Client: My target is snaclec 5-like from Siluroidei, possibly a single domain of it: MNAVKDVLNGREEHFWIGLKQVNSTSSTGNDKRSWVWSDNTQFSYEYWNDNEPNNNGTENCVEILKASEKNKWNDAECHYKIRSVCYKKRTPLIVIAEKKTWKEALKFCRQNHVDLVSVYSQEMQDWVEVVTKNASTNMWIGLRHTCALGFWYWVRGEMICYQNWAPGNGTVEDCGDVERTGAVLSESKKWVSLPQTDELSFICITF

My starting binder is this nanobody: DVQLVESGGGLVQPGGSLRLSCAASESFFNLYMPAWYRQGPGEQRELVAVINSENGQAYADSVKGRFTISRDNAKNMVYLLMSNLRPEDTAVYYCNRADLGPWGQGTQVTVSS

The predicted pose of the binder on its target:
Amino acid sequence: MNAVKDVLNGREEHFWIGLKQVNSTSSTGNDKRSWVWSDNTQFSYEYWNDNEPNNNGTENCVEILKASEKNKWNDAECHYKIRSVCYKKRTPLIVIAEKKTWKEALKFCRQNHVDLVSVYSQEMQDWVEVVTKNASTNMWIGLRHTCALGFWYWVRGEMICYQNWAPGNGTVEDCGDVERTGAVLSESKKWVSLPQTDELSFICITF
Amino acid sequence: DVQLVESGGGLVQPGGSLRLSCAASESFFNLYMPAWYRQGPGEQRELVAVINSENGQAYADSVKGRFTISRDNAKNMVYLLMSNLRPEDTAVYYCNRADLGPWGQGTQVTVSS
């Protein structure tokens, strides 16, 4: 809220925020209303004005009230024309749609950005899922199995503590063929071992 | 381009020791997994040792227990301490970043009586 209040700078106007009401219906026919952020962020922080949200059933959008009302939230009808407050999350990831072998993708990321993405935490996995939301193909990430040493590692050097391997992946590899590298599956977003010679889209980390 | 300069090679008797050095021209070297490679006469270049940013180390089976990789981030240096050297360790030794980027001249290690 403090960052939003700074942008609003004491204005005496109402603004839309990215919170909207969604209907959910259970198999019992119960109509239960809930709120969701437009960026799919989990709804947990609340700053409702007194007696809000009122249960009107027609007020499915949320506005920030004017500064004289302490910029508290109110539910309102979505067709009202008021200004919006937007913010930018700075994504650390870029998807490169052009298909390349794993080594070519690594070289591209190191020359044009920072590196292939290392998914060392749930937070990074969440970013991967955001930037790959509409992906239809598997995508390279910075995982490599080295047959000379017999283990998986992040090429950027982070420890492998967080894991999200698809079943049957991420163990010792059969090294009778090409070396294997890690990709994110387009549907499940889990990690898979694939031959490094496959050509896939890929994900670079930008900072 | 990051320039890597290998040094510290030489002639040594079997059972002897050497310490190789790899100097990087840029300080971001500590953000990558520097590695030592070697290439014997008529052989392909092979990975010998790697070290990650948290000093985690891994070695080829042929050198485990005899070689130690280390890093000094303040000096932009990576080292390979080679102990109990054998004639089959004779090679040109190189440092590189994940098998990518330009290779240096390397440093010759010769193990013979």

Which site are we discussing?

Consultant: It spans the target's helical residues Trp102, Lys103, Leu106 and Arg110, strand residues including Arg144, Thr146, Phe151 and Tyr153, and loop residues Ala148, Leu149 and Val155 to Met159. Numbering runs sequentially along each chain, without an antibody scheme. All structures and outcomes here are computed predictions, untested by experiment. The starting nanobody has no reliable placement on the target.

Client: What does E54G, in CDR2, do in the first round?

Consultant: It ranks about level with the start. Removing the acidic side chain leaves the placement just as uncertain, so there are no contacts to interpret. The start remains the current lead.

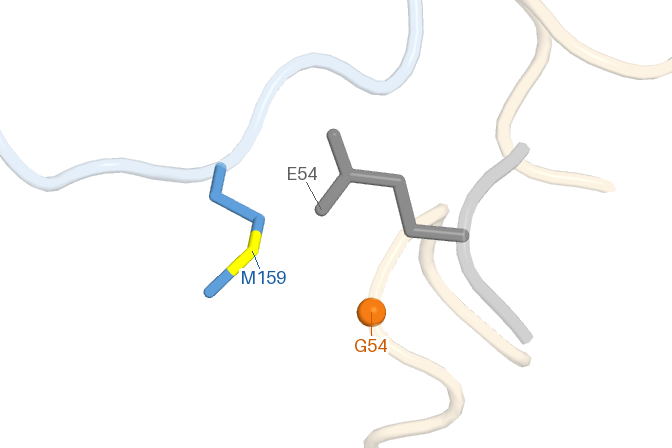
E54G near target Met159, with the old side chain gray, the new residue orange and the target blue. Each close-up shows one of several predicted models, with close polar atoms joined by dashes; the text counts only contacts that most of the models share.

Client: And L31I with M33Q, in CDR1?

Consultant: The pair ranks lower and is dropped. One mutation reshapes a hydrophobic side chain and the other adds polarity, but neither design docks convincingly, so the cause is unclear.

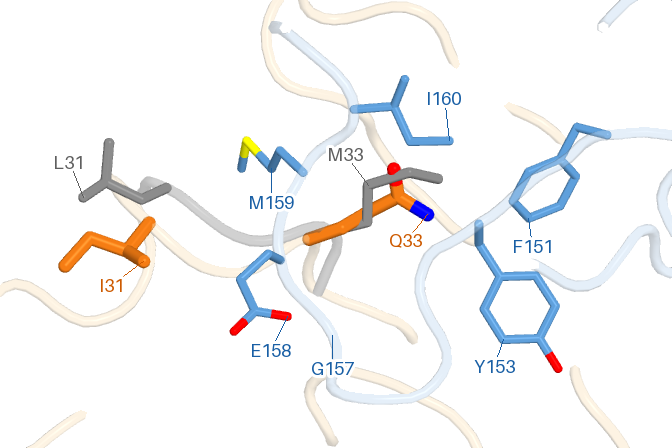
M33Q and L31I, with the old binder overlaid on the new pose, near target Phe151, Tyr153 and Gly157 to Ile160.

Client: What about L31P in CDR1 with E54A in CDR2?

Consultant: They are predicted to be tolerated, without gain. Binder Pro31 only grazes target Gly157, as binder Ala54 does target Met159. The current lead stays.

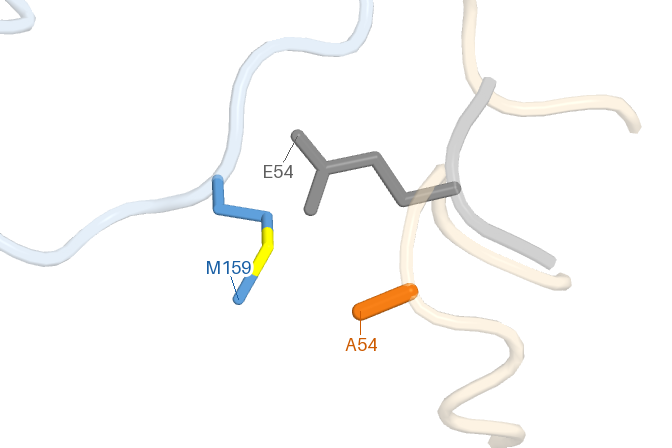
E54A beside target Met159.

Client: How does A98M, in CDR3, fare?

Consultant: It is predicted to stabilize the complex and gives the new current lead. Where the alanine design had no dependable pose, binder Met98 lies against target Thr146 and Tyr153, and its backbone hydrogen-bonds to target Arg144. A long, flexible hydrophobic side chain probably provides an anchor on a surface that alanine cannot reach.

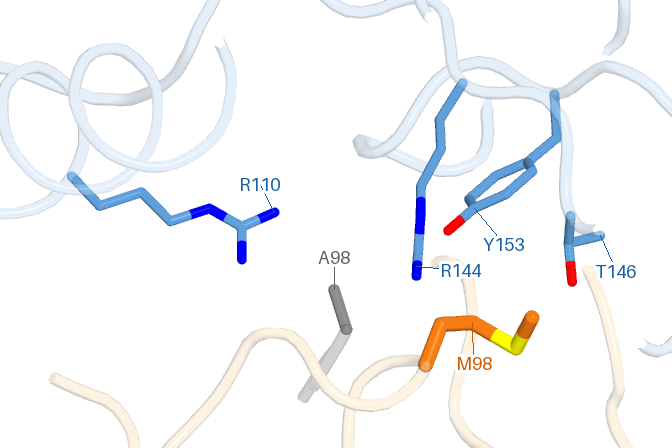
A98M with target Arg110, Arg144, Thr146 and Tyr153.

Client: What happens with L100P in the same loop?

Consultant: The predicted effect is neutral, and it is not kept. Binder Leu100 rests against target Trp102, Leu106, Arg144 and Val155, whereas proline finds no lasting contact. Gains elsewhere may compensate: binder Ala58 meets target Phe151, and binder Asp99 touches target Leu106 while its backbone hydrogen-bonds to target Arg110.

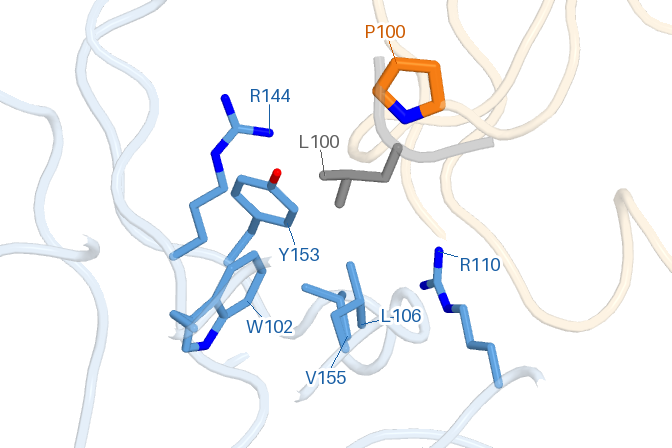
L100P with target Trp102, Leu106, Arg110, Arg144, Tyr153 and Val155.

Client: And Y59W, in CDR2?

Consultant: It ranks about the same, so binder Tyr59 stays. Either ring merely brushes target Leu149, suggesting that a larger aromatic has little to engage here.

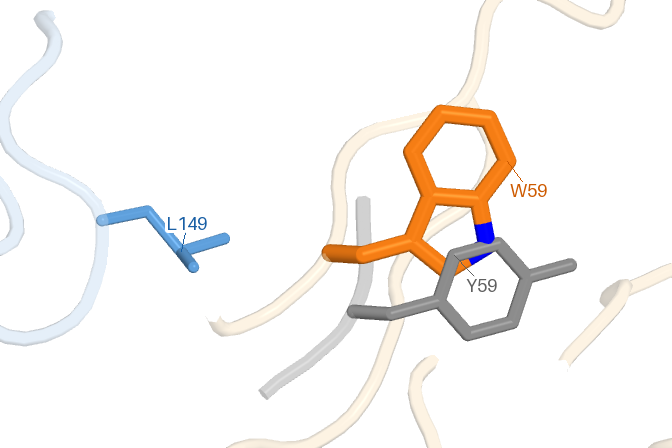
Y59W beside target Leu149.

Client: What does R97Q do in CDR3?

Consultant: It is expected to help and is carried forward. Binder Arg97 sits near target Arg110, putting positive charges together. Neutral glutamine makes no persistent contact, so the benefit plausibly comes from relieving repulsion. Binder Ser53 and Ala58 also gain packing against target Gly157 and Phe151, respectively.

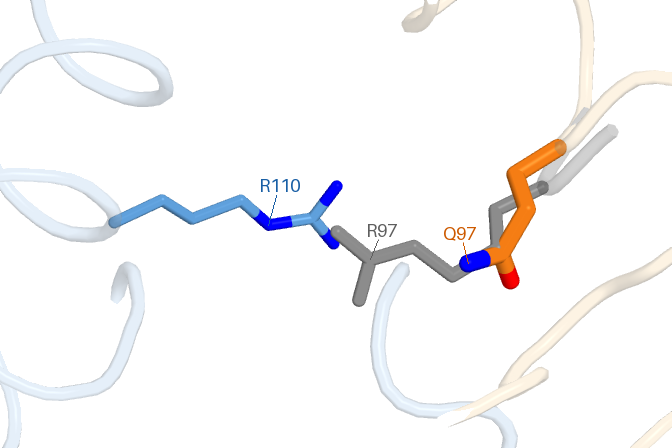
R97Q beside target Arg110.

Client: And D99Q, also in CDR3?

Consultant: It is predicted to be very damaging and is discarded. Binder Asp99 makes only glancing contact with target Lys103, and glutamine with target Arg144. Such light contacts do not explain so large a loss, though an acid may suit this positively charged neighborhood.

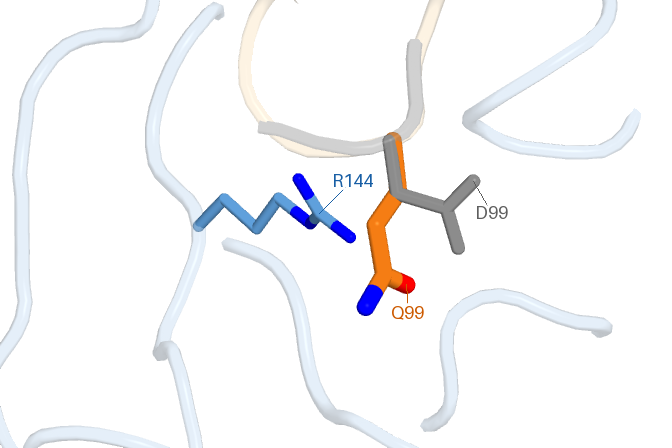
D99Q beside target Arg144.

Client: How does the round with S53R, in CDR2, turn out?

Consultant: The predicted effect is positive, and it joins the current lead. Like serine, binder Arg53 sits against target Gly157 with a hydrogen bond between their backbones. Its side chain bonds to the backbone of target Arg156 instead of Gly157, and forms a salt bridge with target Glu158. These gains apparently outweigh the nearby positive charge of Arg156.

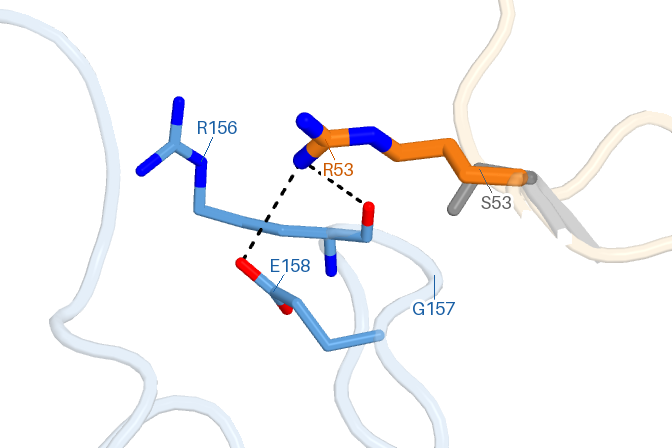
S53R with target Arg156, Gly157 and Glu158.

Client: What about E54K next door?

Consultant: It is expected to hurt and is not adopted. Binder Glu54 leans on target Met159, while lysine holds no steady contact, and the backbone bond between binder Arg53 and target Gly157 disappears. A positive charge might look attractive near target Glu158, but here it seems to unsettle the loop.

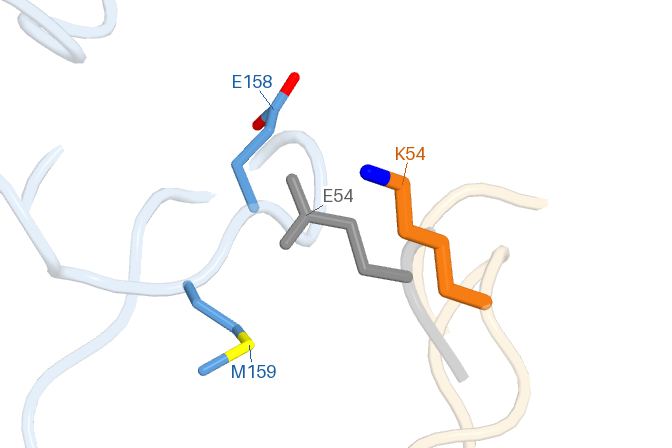
E54K with target Glu158 and Met159.

Client: What comes of Y32T in CDR1 with A58Q in CDR2?

Consultant: The pair is predicted to be advantageous, and both are kept. Binder Thr32 preserves tyrosine's contact with target Arg156 and adds a hydrogen bond to the backbone of target Val155, perhaps because its hydroxyl sits on a shorter side chain. Binder Gln58 touches target Phe151, as alanine does. Neither mutation can be credited alone.

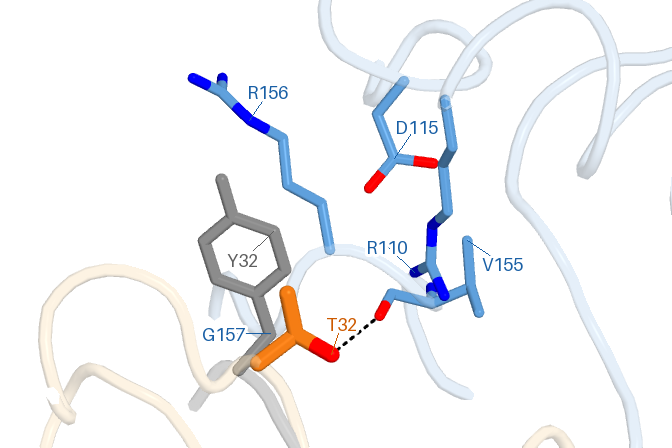
Y32T with target Arg110, Asp115, Val155, Arg156 and Gly157.

Client: And M98Y, in CDR3?

Consultant: It ranks far lower, so methionine stays. Binder Tyr98 retains the old contacts, adding packing on target Arg144 and a hydrogen bond to target Thr146. Other contacts appear too, including a salt bridge from binder Asp99 to target Lys103. However, binder Thr32 loses target Val155 and Arg156, and binder Met33 trades target Gly157 for Phe151. The rigid ring may gain its local fit at CDR1's expense.

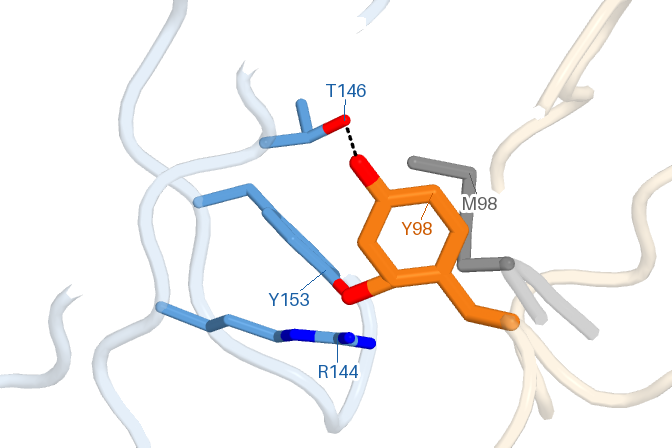
M98Y with target Arg144, Thr146 and Tyr153.

Client: What about Q58I in CDR2 with L100R in CDR3?

Consultant: They are predicted to destabilize the complex greatly and are rejected. Binder Ile58 keeps target Phe151 and adds Leu149. Binder Arg100 gives up leucine's packing on target Trp102, Lys103, Leu106 and Arg144, forming a salt bridge with Asp115 but approaching positive Arg110. The pose shifts, and despite some new contacts, binder Thr32 and Asn52 lose their hold on target Val155 to Gly157. Losing the hydrophobic packing is a plausible cause, but this round does not separate the mutations.

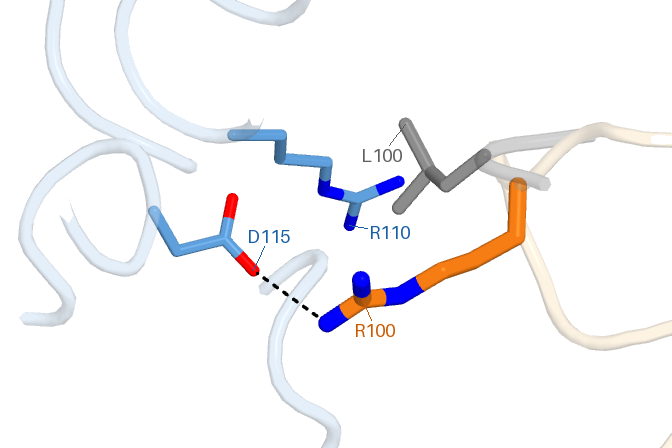
L100R, with the old binder overlaid on the new pose, near target Arg110 and Asp115.

Client: How does E54V do in CDR2?

Consultant: The predicted effect is strongly negative, and the current lead stands. Binder Glu54 now lies along both target Glu158 and Met159, while valine reaches only Met159. The short, branched side chain may fit this loop poorly, even though binder Arg53 gains packing on target Arg156.

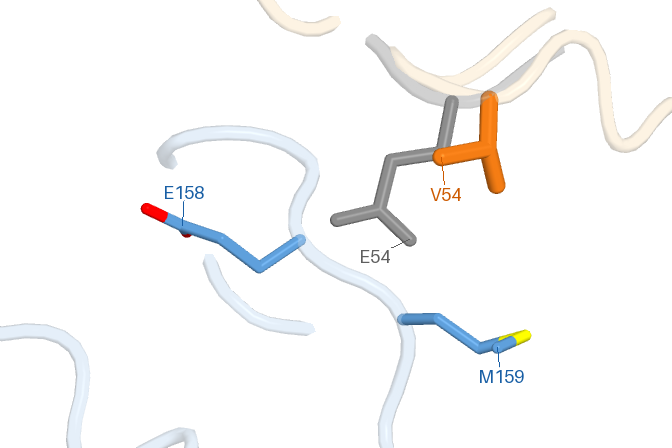
E54V with target Glu158 and Met159.

Client: And T32F in CDR1 with M98I in CDR3?

Consultant: They are expected to hurt badly, and neither is kept. Binder Phe32 still touches target Arg156 but has no hydroxyl for the bond to target Val155. Binder Ile98 keeps methionine's partners, while binder Asp99 gains a salt bridge with target Arg144 and nears the like-charged target Glu179. The lost hydrogen bond may matter, although branching at binder position 98 could contribute.

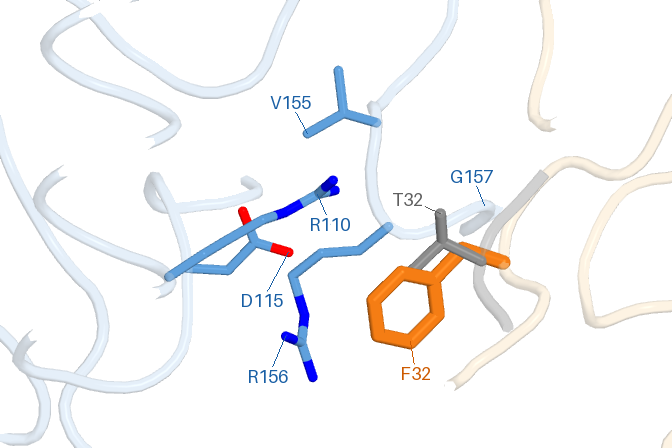
T32F with target Arg110, Asp115, Val155, Arg156 and Gly157.

Client: What about E54I with Q58D, both in CDR2?

Consultant: That design ranks much lower and is set aside. Binder Ile54 keeps target Met159 but loses Glu158, while binder Asp58 puts a charge against hydrophobic target Leu149 and Phe151. Target Gly157 loses its packing with binder Asn52 and its backbone bond with binder Arg53. Either mutation could be disturbing the loop.

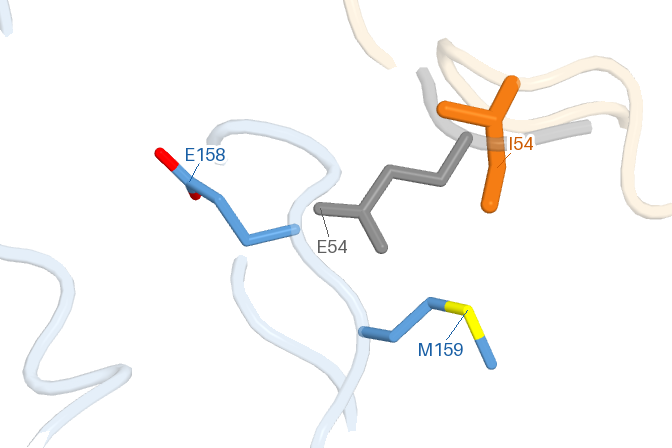
E54I with target Glu158 and Met159.

Client: And E54L on its own?

Consultant: It is predicted to be highly damaging, so glutamate stays. Binder Leu54 also touches target Met159 and misses Glu158, suggesting that hydrophobic contact with methionine is not enough. Glutamate's shape or polarity may matter once the pose is established, which would fit glycine and alanine being tolerated in the uncertainly placed start. The contacts do not explain why an acid is favored beside another acid.

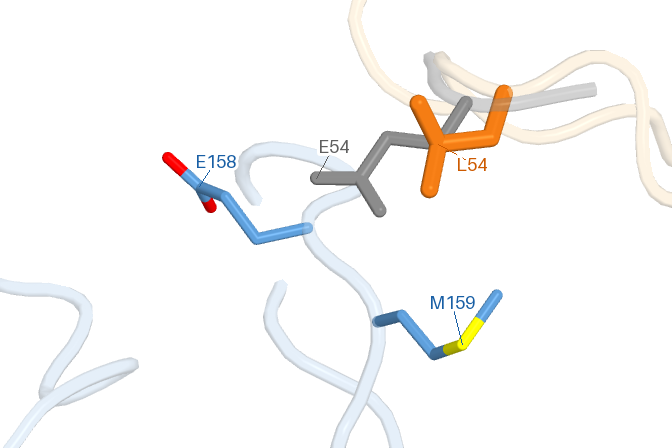
E54L with target Glu158 and Met159.

Client: Which design comes out best overall?

Consultant: The one carrying Y32T, S53R, A58Q, R97Q and A98M ranks far higher than the start and has a confidently predicted interface. Its sequence is: DVQLVESGGGLVQPGGSLRLSCAASESFFNLTMPAWYRQGPGEQRELVAVINRENGQQYADSVKGRFTISRDNAKNMVYLLMSNLRPEDTAVYYCNQMDLGPWGQGTQVTVSS

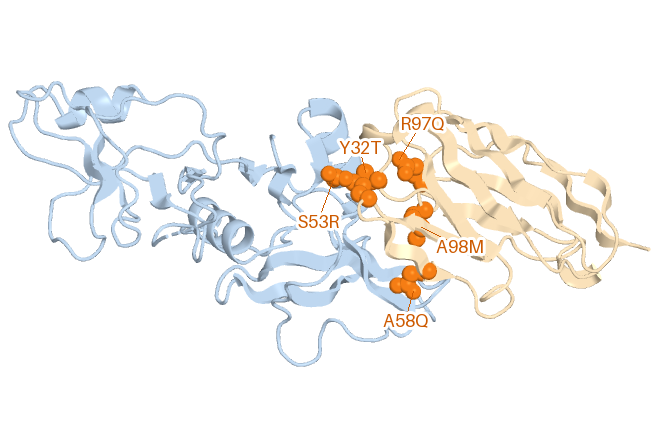
The whole final complex, with the target pale blue, the binder pale orange and side chains that differ from the start as orange spheres.

Client: So what does this target want from a binder?

Consultant: In CDR3, the predictions favor flexible, hydrophobic Met98 against target Thr146 and Tyr153, a neutral residue at binder position 97 and an acid at 99. Binder Leu100 covers the patch around target Trp102 and Leu106, although proline is tolerated there in an earlier lead.

Along target Val155 to Met159, they favor side chains that hydrogen-bond to the backbone, as binder Thr32 and Arg53 do, with Glu54 alongside. The Arg53 salt bridge is absent from the final model, but its bonds to the target backbone persist. Binder Met33 and Asn52 add packing at target Gly157, binder Val50 and Gln58 cover target Phe151, and the binder's framework Leu47 meets target Ala148 and Leu149.

They disfavor arginine near target Arg110, and on the binder, tyrosine at 98, glutamine at 99, and lysine or branched hydrophobic residues at 54. They also weigh against gaining new contacts at the cost of hydrogen bonds to the backbone of that target loop.